Designing a minibinder for glyoxal reductase

The target is glyoxal reductase from Tetragenococcus muriaticus PMC-11-5, possibly one domain of it: MEEIYNSGRCRAIGVSNFSVKDLNAILDNGQIKPMANQIKYYIGNTQEEITDFCMKNEILVEGYSPLATGKILGNGHIKEIAEKYRTTVSKICIRYVFQKGVLPLPKSVTPERIQQNFDINFTISGEDMKYLDSLKETVVPR

The starting binder has 63 residues: EKEYKYLFLEMSKKGKSESAHVTVRLYYDEDGNPTYRFIDVEKDADIDDVKELLKDILDILNN

Predicted complex (target, then binder):
Amino acid sequence: MEEIYNSGRCRAIGVSNFSVKDLNAILDNGQIKPMANQIKYYIGNTQEEITDFCMKNEILVEGYSPLATGKILGNGHIKEIAEKYRTTVSKICIRYVFQKGVLPLPKSVTPERIQQNFDINFTISGEDMKYLDSLKETVVPR
Amino acid sequence: EKEYKYLFLEMSKKGKSESAHVTVRLYYDEDGNPTYRFIDVEKDADIDDVKELLKDILDILNN
């Protein structure tokens, strides 16, 4: 995998929603090593198997839908953590993803909302991270 | 919300006032079979730069 800069060219290779099996098929071929795997990632949906594999192989995990398209914003357990840190549920969700070693890719159509989502000048404690890790069914089932 | 499997390759080349950008997406089904392909090219890119970037992408895919 070539890095950019010296030739005046930019090169990025990644995958989306690849499983461990899918990545092994590419890596065993030896032709291409993706720099990133984009997967859905939020509190209550942390996909440990593929995340651990990517990190072991130096593949960046990019987590999309870190707010579960807004469906996680009403979760009472996450609201309690947000109040403890004097911040919003959105910022807790984004900070959590960062602290798991995943790059959050929140969906936003305005610069103001992008800035708001990435104003995360705080750290969630190890105890609170373990609590958030334990949460299940953080979105409303349909 | 469908969770599509795809491989993406992004290449760009620095120009005088405009960069040439090419993105190729190769989609797959759950069995690993190719399904759809998209090529996205920056609106005002020089065609000769685009051709060069596409050749580089093909070289990557064939290696």

Every structure and binding outcome here is computed, and none has been measured.

1. Q: With the starting binder as the template, what does E10K+D56Y+L61V do? A: It gives a predicted loss. Neither design is placed on the target with confidence, so contacts cannot explain the difference. The template stays.

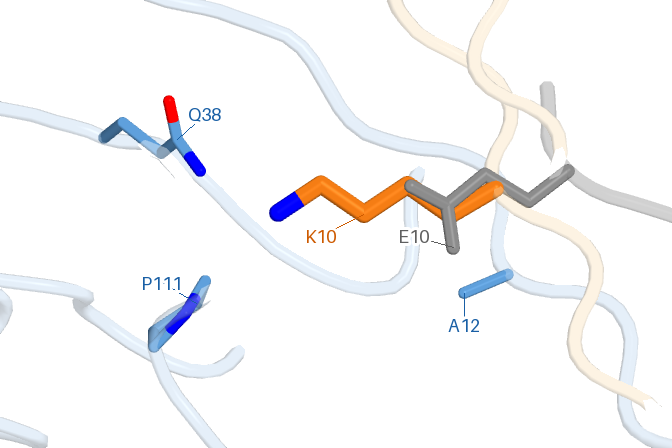
E10K near target A12, Q38 and P111, with the old side chain gray, the new one orange and target residues blue. Here and below, any dashes link polar atoms that lie close in one sampled model; the text counts only contacts that most of the models share.

2. Q: How does E3I+E52Q+I60L fare? A: This variant is a predicted loss. Two acidic side chains go and a helix isoleucine becomes leucine, but there is still no reliable pose to interpret. The template is unchanged.

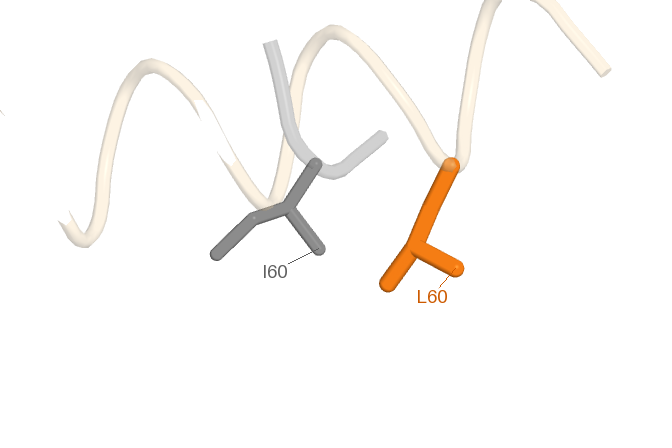
I60L, with the old binder laid onto the new pose and no target residue close enough to draw.

3. Q: What happens with Y6I+F8H+M11I, all in the binder's first strand? A: The result is a large predicted gain. A defined pose appears, with this strand paired to the target's. Binder I6 makes a backbone hydrogen bond with target S16 and rests against it. Binder H8 bonds to the backbone of target I13 and G14, lies over G14 and V15, and hydrogen bonds to S16, while binder I11 touches target C10. Isoleucine favors strands, and histidine offers a polar ring, which may suit this partly polar surface, though no substitution can be credited alone. This variant becomes the template.

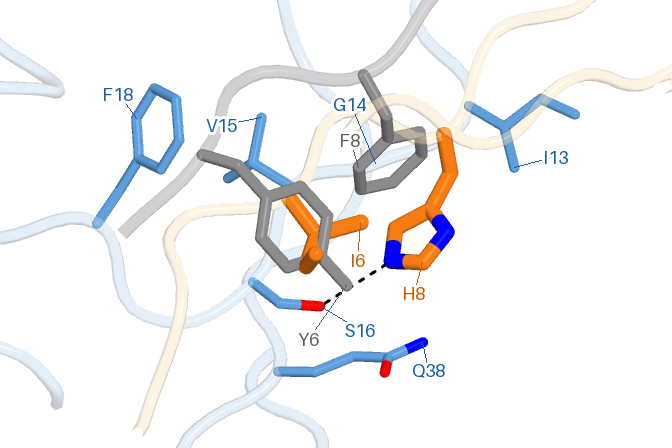
F8H and Y6I beside target I13, G14, V15, S16, F18 and Q38.

4. Q: What comes of Y4I+S12F+L61K? A: A predicted loss follows. Binder I4 and F12 keep their backbone bonds, and F12 adds contact with target R9 and R11. In the helix, however, L61 lay against target F18, D22 and I26, whereas K61 has only a salt bridge to D22. Binder H8 also loses target V15 and S16. The charge pair may be poor payment for the nonpolar contact, and the template stays.

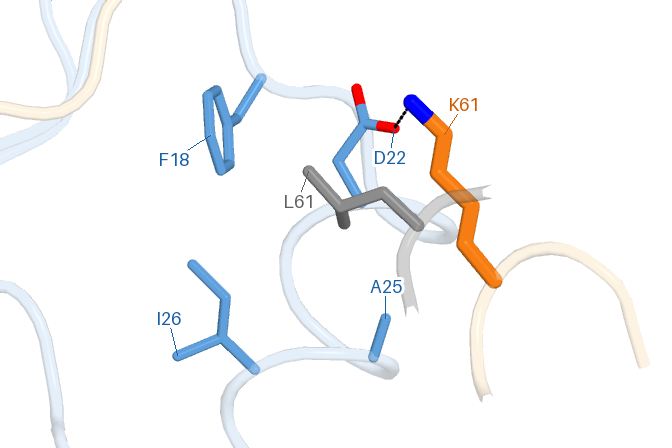
L61K among target F18, D22, A25 and I26.

5. Q: What is the effect of I6E+V50A+L61H? A: The prediction is a loss. Binder E6 keeps the backbone bond to target S16 but no longer rests against it, A50 loses target C10, and H61 holds none of the leucine's contacts. Each substitution reduces nonpolar surface, a plausible shared cause. None is kept.

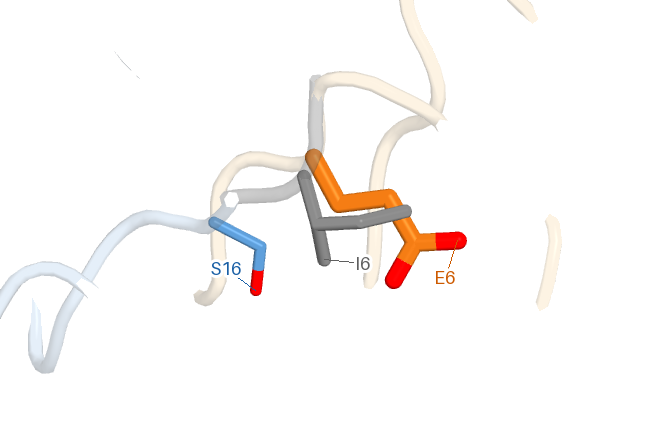
I6E beside target S16.

6. Q: How does E10T+V50I+D56L compare? A: It brings a predicted gain. Binder position 10 gives up a salt bridge to target R11 and contact with I13, but strand-favoring threonine keeps the backbone bond to R11 and adds bonding and contact with A12. Binder D56 only grazed target Q31, while L56 settles against Q31 and I32. Binder I50 loses the valine's contact with target C10, so the benefit more likely comes from positions 10 and 56. All three substitutions enter the template.

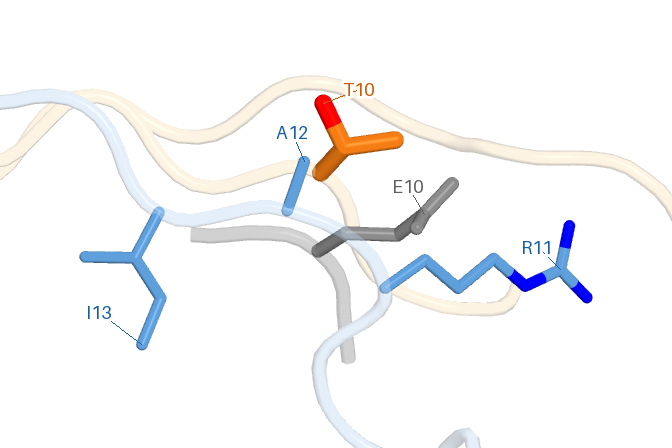
E10T beside target R11, A12 and I13.

7. Q: Where does Y4E+I6L+D49A lead? A: Predicted binding is essentially unchanged. Binder E4 keeps the backbone bond to target N17, L6 meets target S16 as isoleucine did, and position 49 remains marginal. Position 4 seems to work through its backbone, and leucine appears acceptable at 6. The template stays.

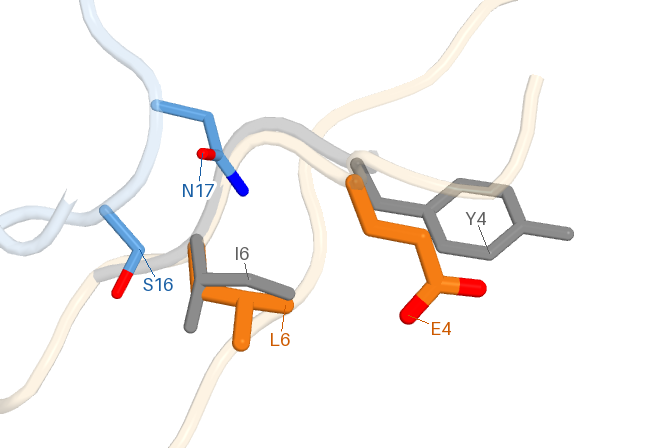
I6L and Y4E near target S16 and N17.

8. Q: What about H8E+T10A+I11V? A: There is a large predicted loss, and the pose shifts. Binder E8 retains the backbone bond to target G14 but loses the histidine's contacts with G14, V15 and Q38 and its hydrogen bond to S16. Binder A10 no longer pairs with target R11 and A12, and V11 loses target C10. Smaller side chains probably support the strand pairing less well, and the variant is dropped.

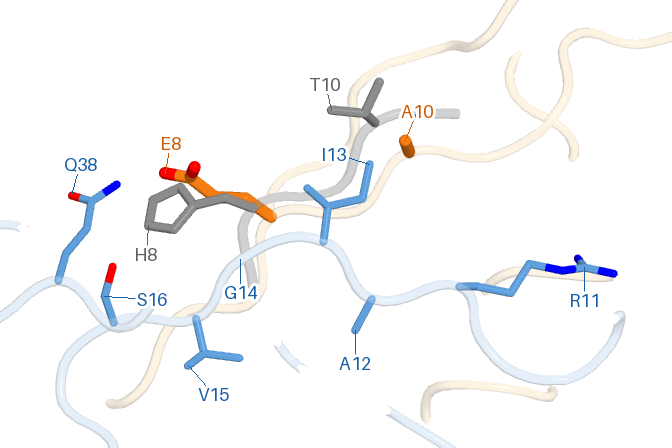
H8E and T10A along target R11 through S16, with Q38.

9. Q: What does L9M+S19W+L56S produce? A: A large predicted loss results, with no dependable pose. In the template, binder L9 sits against target C10 and I13, S19 hydrogen bonds to target R11, and L56 covers target Q31 and I32. Serine offers little nonpolar surface and tryptophan may crowd its site, but the effects cannot be separated. The template stands.

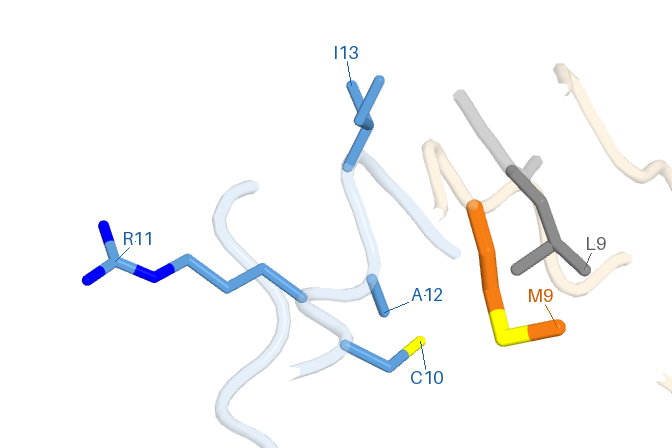
L9M near target C10, R11, A12 and I13.

10. Q: How does the binder respond to L9R+D49Q+I57L? A: It takes a large predicted loss and can no longer be docked confidently. Binder D49 was peripheral and I57 touched target I32. Arginine at 9 is the likeliest cause, since it would bring a charge against nonpolar target C10 and I13. Nothing is carried forward.

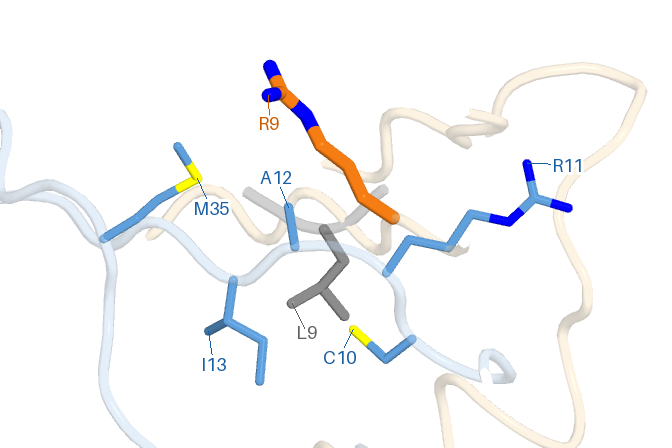
L9R near target C10 through I13 and M35, with the variant laid onto the earlier design's pose.

11. Q: What follows from T10V+K16L+S19A? A: The prediction stays about level. Binder V10 reproduces the threonine's contacts with target R11 and A12, suggesting that the branched shape matters more than the hydroxyl. Binder K16's faint contact and S19's hydrogen bond, both with target R11, vanish at no evident cost. The template remains.

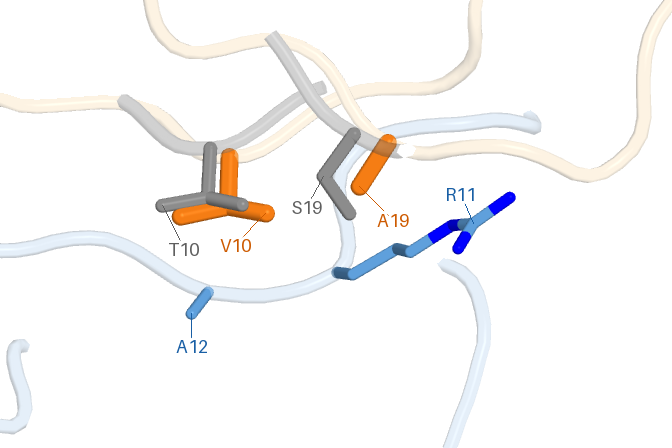
T10V and S19A beside target R11 and A12.

12. Q: What does L9P+I11F+L56Y do? A: The outcome is a large predicted loss, leaving the pose uncertain. Proline lacks a backbone NH and could distort the pairing strand where binder L9 met target C10 and I13. The new rings may also be too bulky where binder I11 met target C10 and L56 met target Q31 and I32. The template is retained.

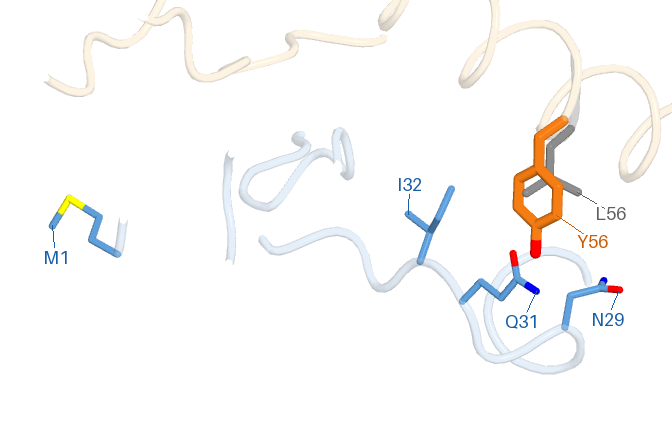
L56Y near target M1, N29, Q31 and I32.

13. Q: How does I6V+E18P+I60V turn out? A: It yields a large predicted loss and no trustworthy placement. Valine shortens the binder side chains that met target S16, from position 6, and target A25, I26 and N29, from position 60. Binder E18 hardly reached target R11, but proline could reshape its loop. The cause is unresolved, and the template stays.

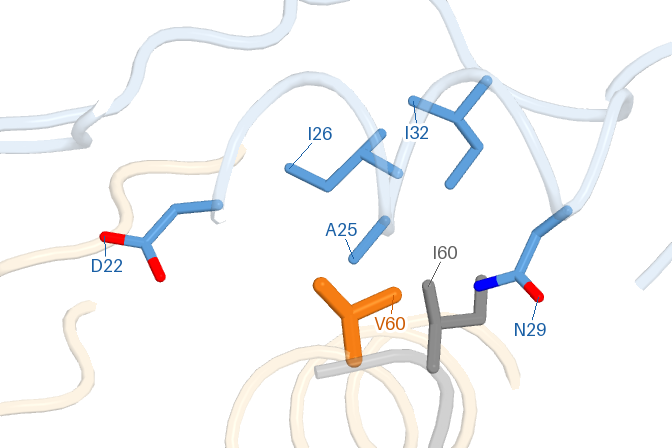
I60V near target D22, A25, I26, N29 and I32.

14. Q: And I6V+I57V+L61R? A: The predicted loss is large. Binder V6 keeps its contacts with target S16, which points toward the helix instead. There V57 loses target I32, R61 merely brushes target D22, and binder L53 and L56 lose target C10 and Q31, respectively. As with lysine and histidine, replacing L61 forfeits contact with target F18 and I26. The variant is set aside.

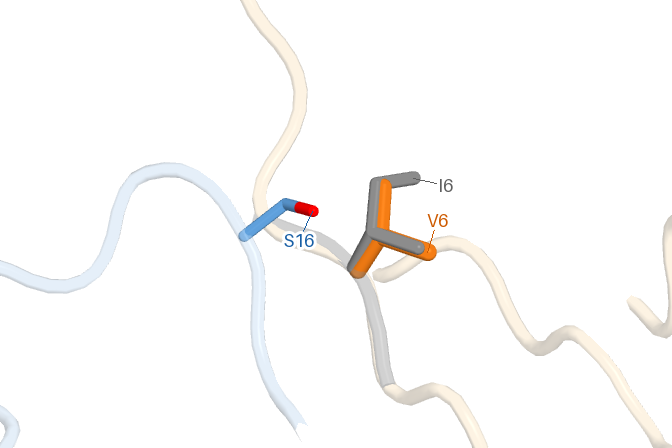
I6V beside target S16.

15. Q: What happens with S12D+L26V+I60L? A: A loss is predicted. Binder D12 turns a hydrogen bond with target R11 into a salt bridge, but V26 falls short of target F18, and L60 loses target A25 while keeping I26 and N29. Binder L56 and I57 also lose target Q31 and I32, respectively. The looser nonpolar fit seems to outweigh the charge pair, and the template stays.

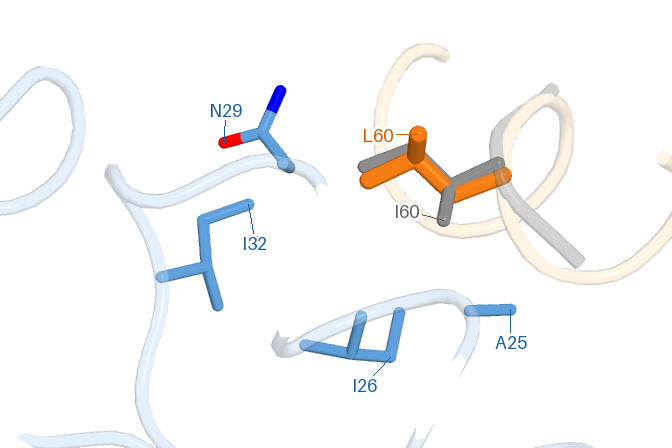
I60L near target A25, I26, N29 and I32.

16. Q: What is the result of E1Q+E3N+E52D? A: It amounts to a large predicted loss. Binder positions 1 and 52 have no lasting target contact before or after. Neutral N3 loses the glutamate's salt bridge to target K40, and binder L26 loses target F18. The bridge may matter, though these contacts only partly explain so large a drop. The substitutions are discarded.

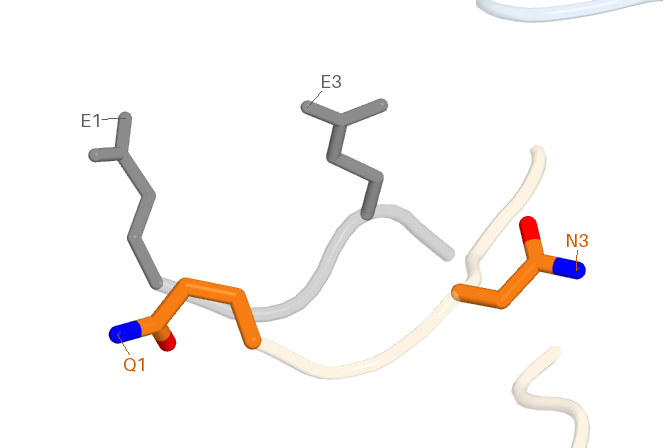
E3N and E1Q, with the old binder laid onto the new pose and no target residue close enough to draw.

17. Q: What do the helix substitutions I50W+L56W+I60L do? A: They cause a large predicted loss, and the pose becomes unreliable. Binder I50 had no stable target contact, while L56 and I60 lay against the target between A25 and I32. L60 still allowed a pose in variant 15, so crowding by the tryptophans is a reasonable suspicion. The template stands.

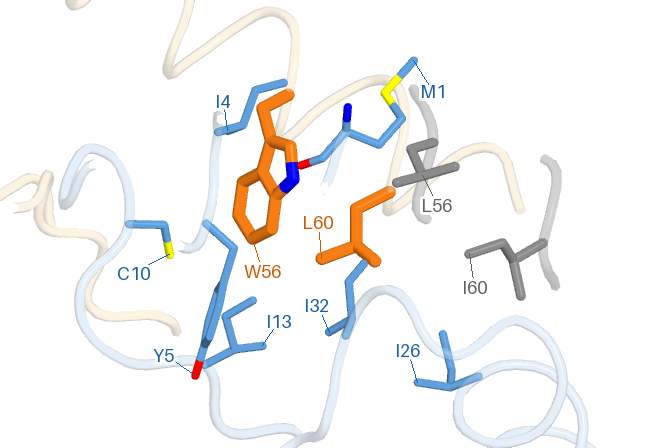
I60L and L56W near target M1, I4, Y5, C10, I13, I26 and I32, with the variant laid onto the earlier design's pose.

18. Q: How does E1Q+K5N+S12E fare? A: This is a large predicted loss, without a credible pose. Binder E1 had no regular contact, and S12 hydrogen bonded to target R11. Binder K5 lay against target F18 and D22 and formed a salt bridge with D22. Asparagine has neither its reach nor its charge, which may contribute. The template stays.

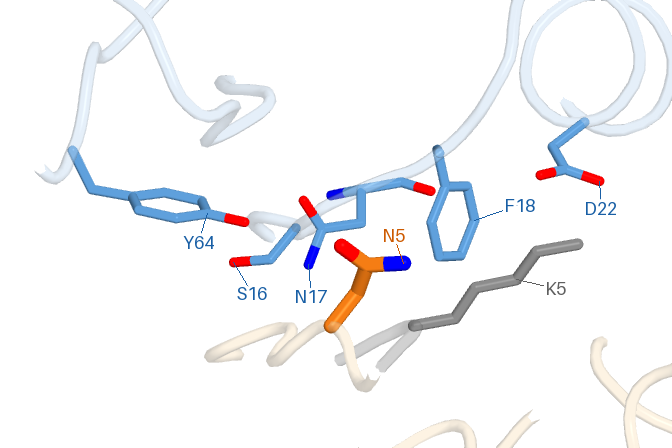
K5N near target S16, N17, F18, D22 and Y64, with the variant laid onto the earlier design's pose.

The best design overall is variant 6, which carries Y6I+F8H+E10T+M11I+V50I+D56L and shows a large predicted gain over the start, with a confidently modelled interface: EKEYKILHLTISKKGKSESAHVTVRLYYDEDGNPTYRFIDVEKDADIDDIKELLKLILDILNN

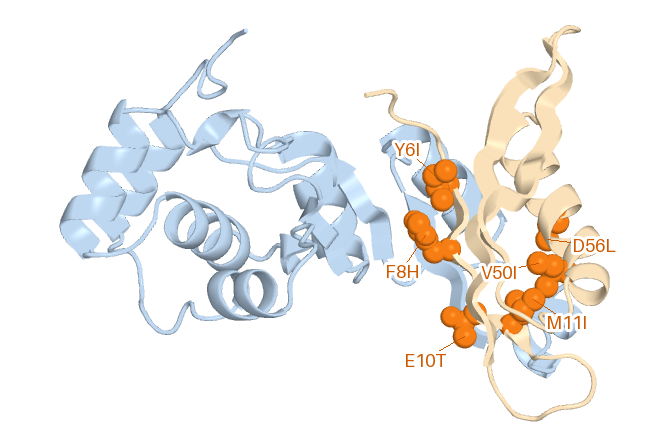
The final complex, with the target pale blue, the binder pale orange and side chains that differ from the start as orange spheres.

The predictions favor a binder strand paired with the target from R11 to S16. On the binder, that means isoleucine or leucine at 6, histidine at 8, leucine at 9, threonine or valine at 10, and isoleucine at 11. They also favor a helix face of medium-sized aliphatic side chains, binder L53, L56, I57, I60 and L61, covering target C10, I13, F18 and the stretch from D22 to I32. Binder L7 and L26 add contact with target F18. At the edge, binder E3 and K5 appear worth keeping for their salt bridges to target K40 and D22, while binder positions 4, 16, 19 and 49 look more tolerant.

The predictions disfavor replacing binder L9 or L61, shrinking the nonpolar contacts, putting bulky rings at binder position 56, and trading a nonpolar fit for a salt bridge. Because substitutions always come in groups here, each single-position preference is an inference.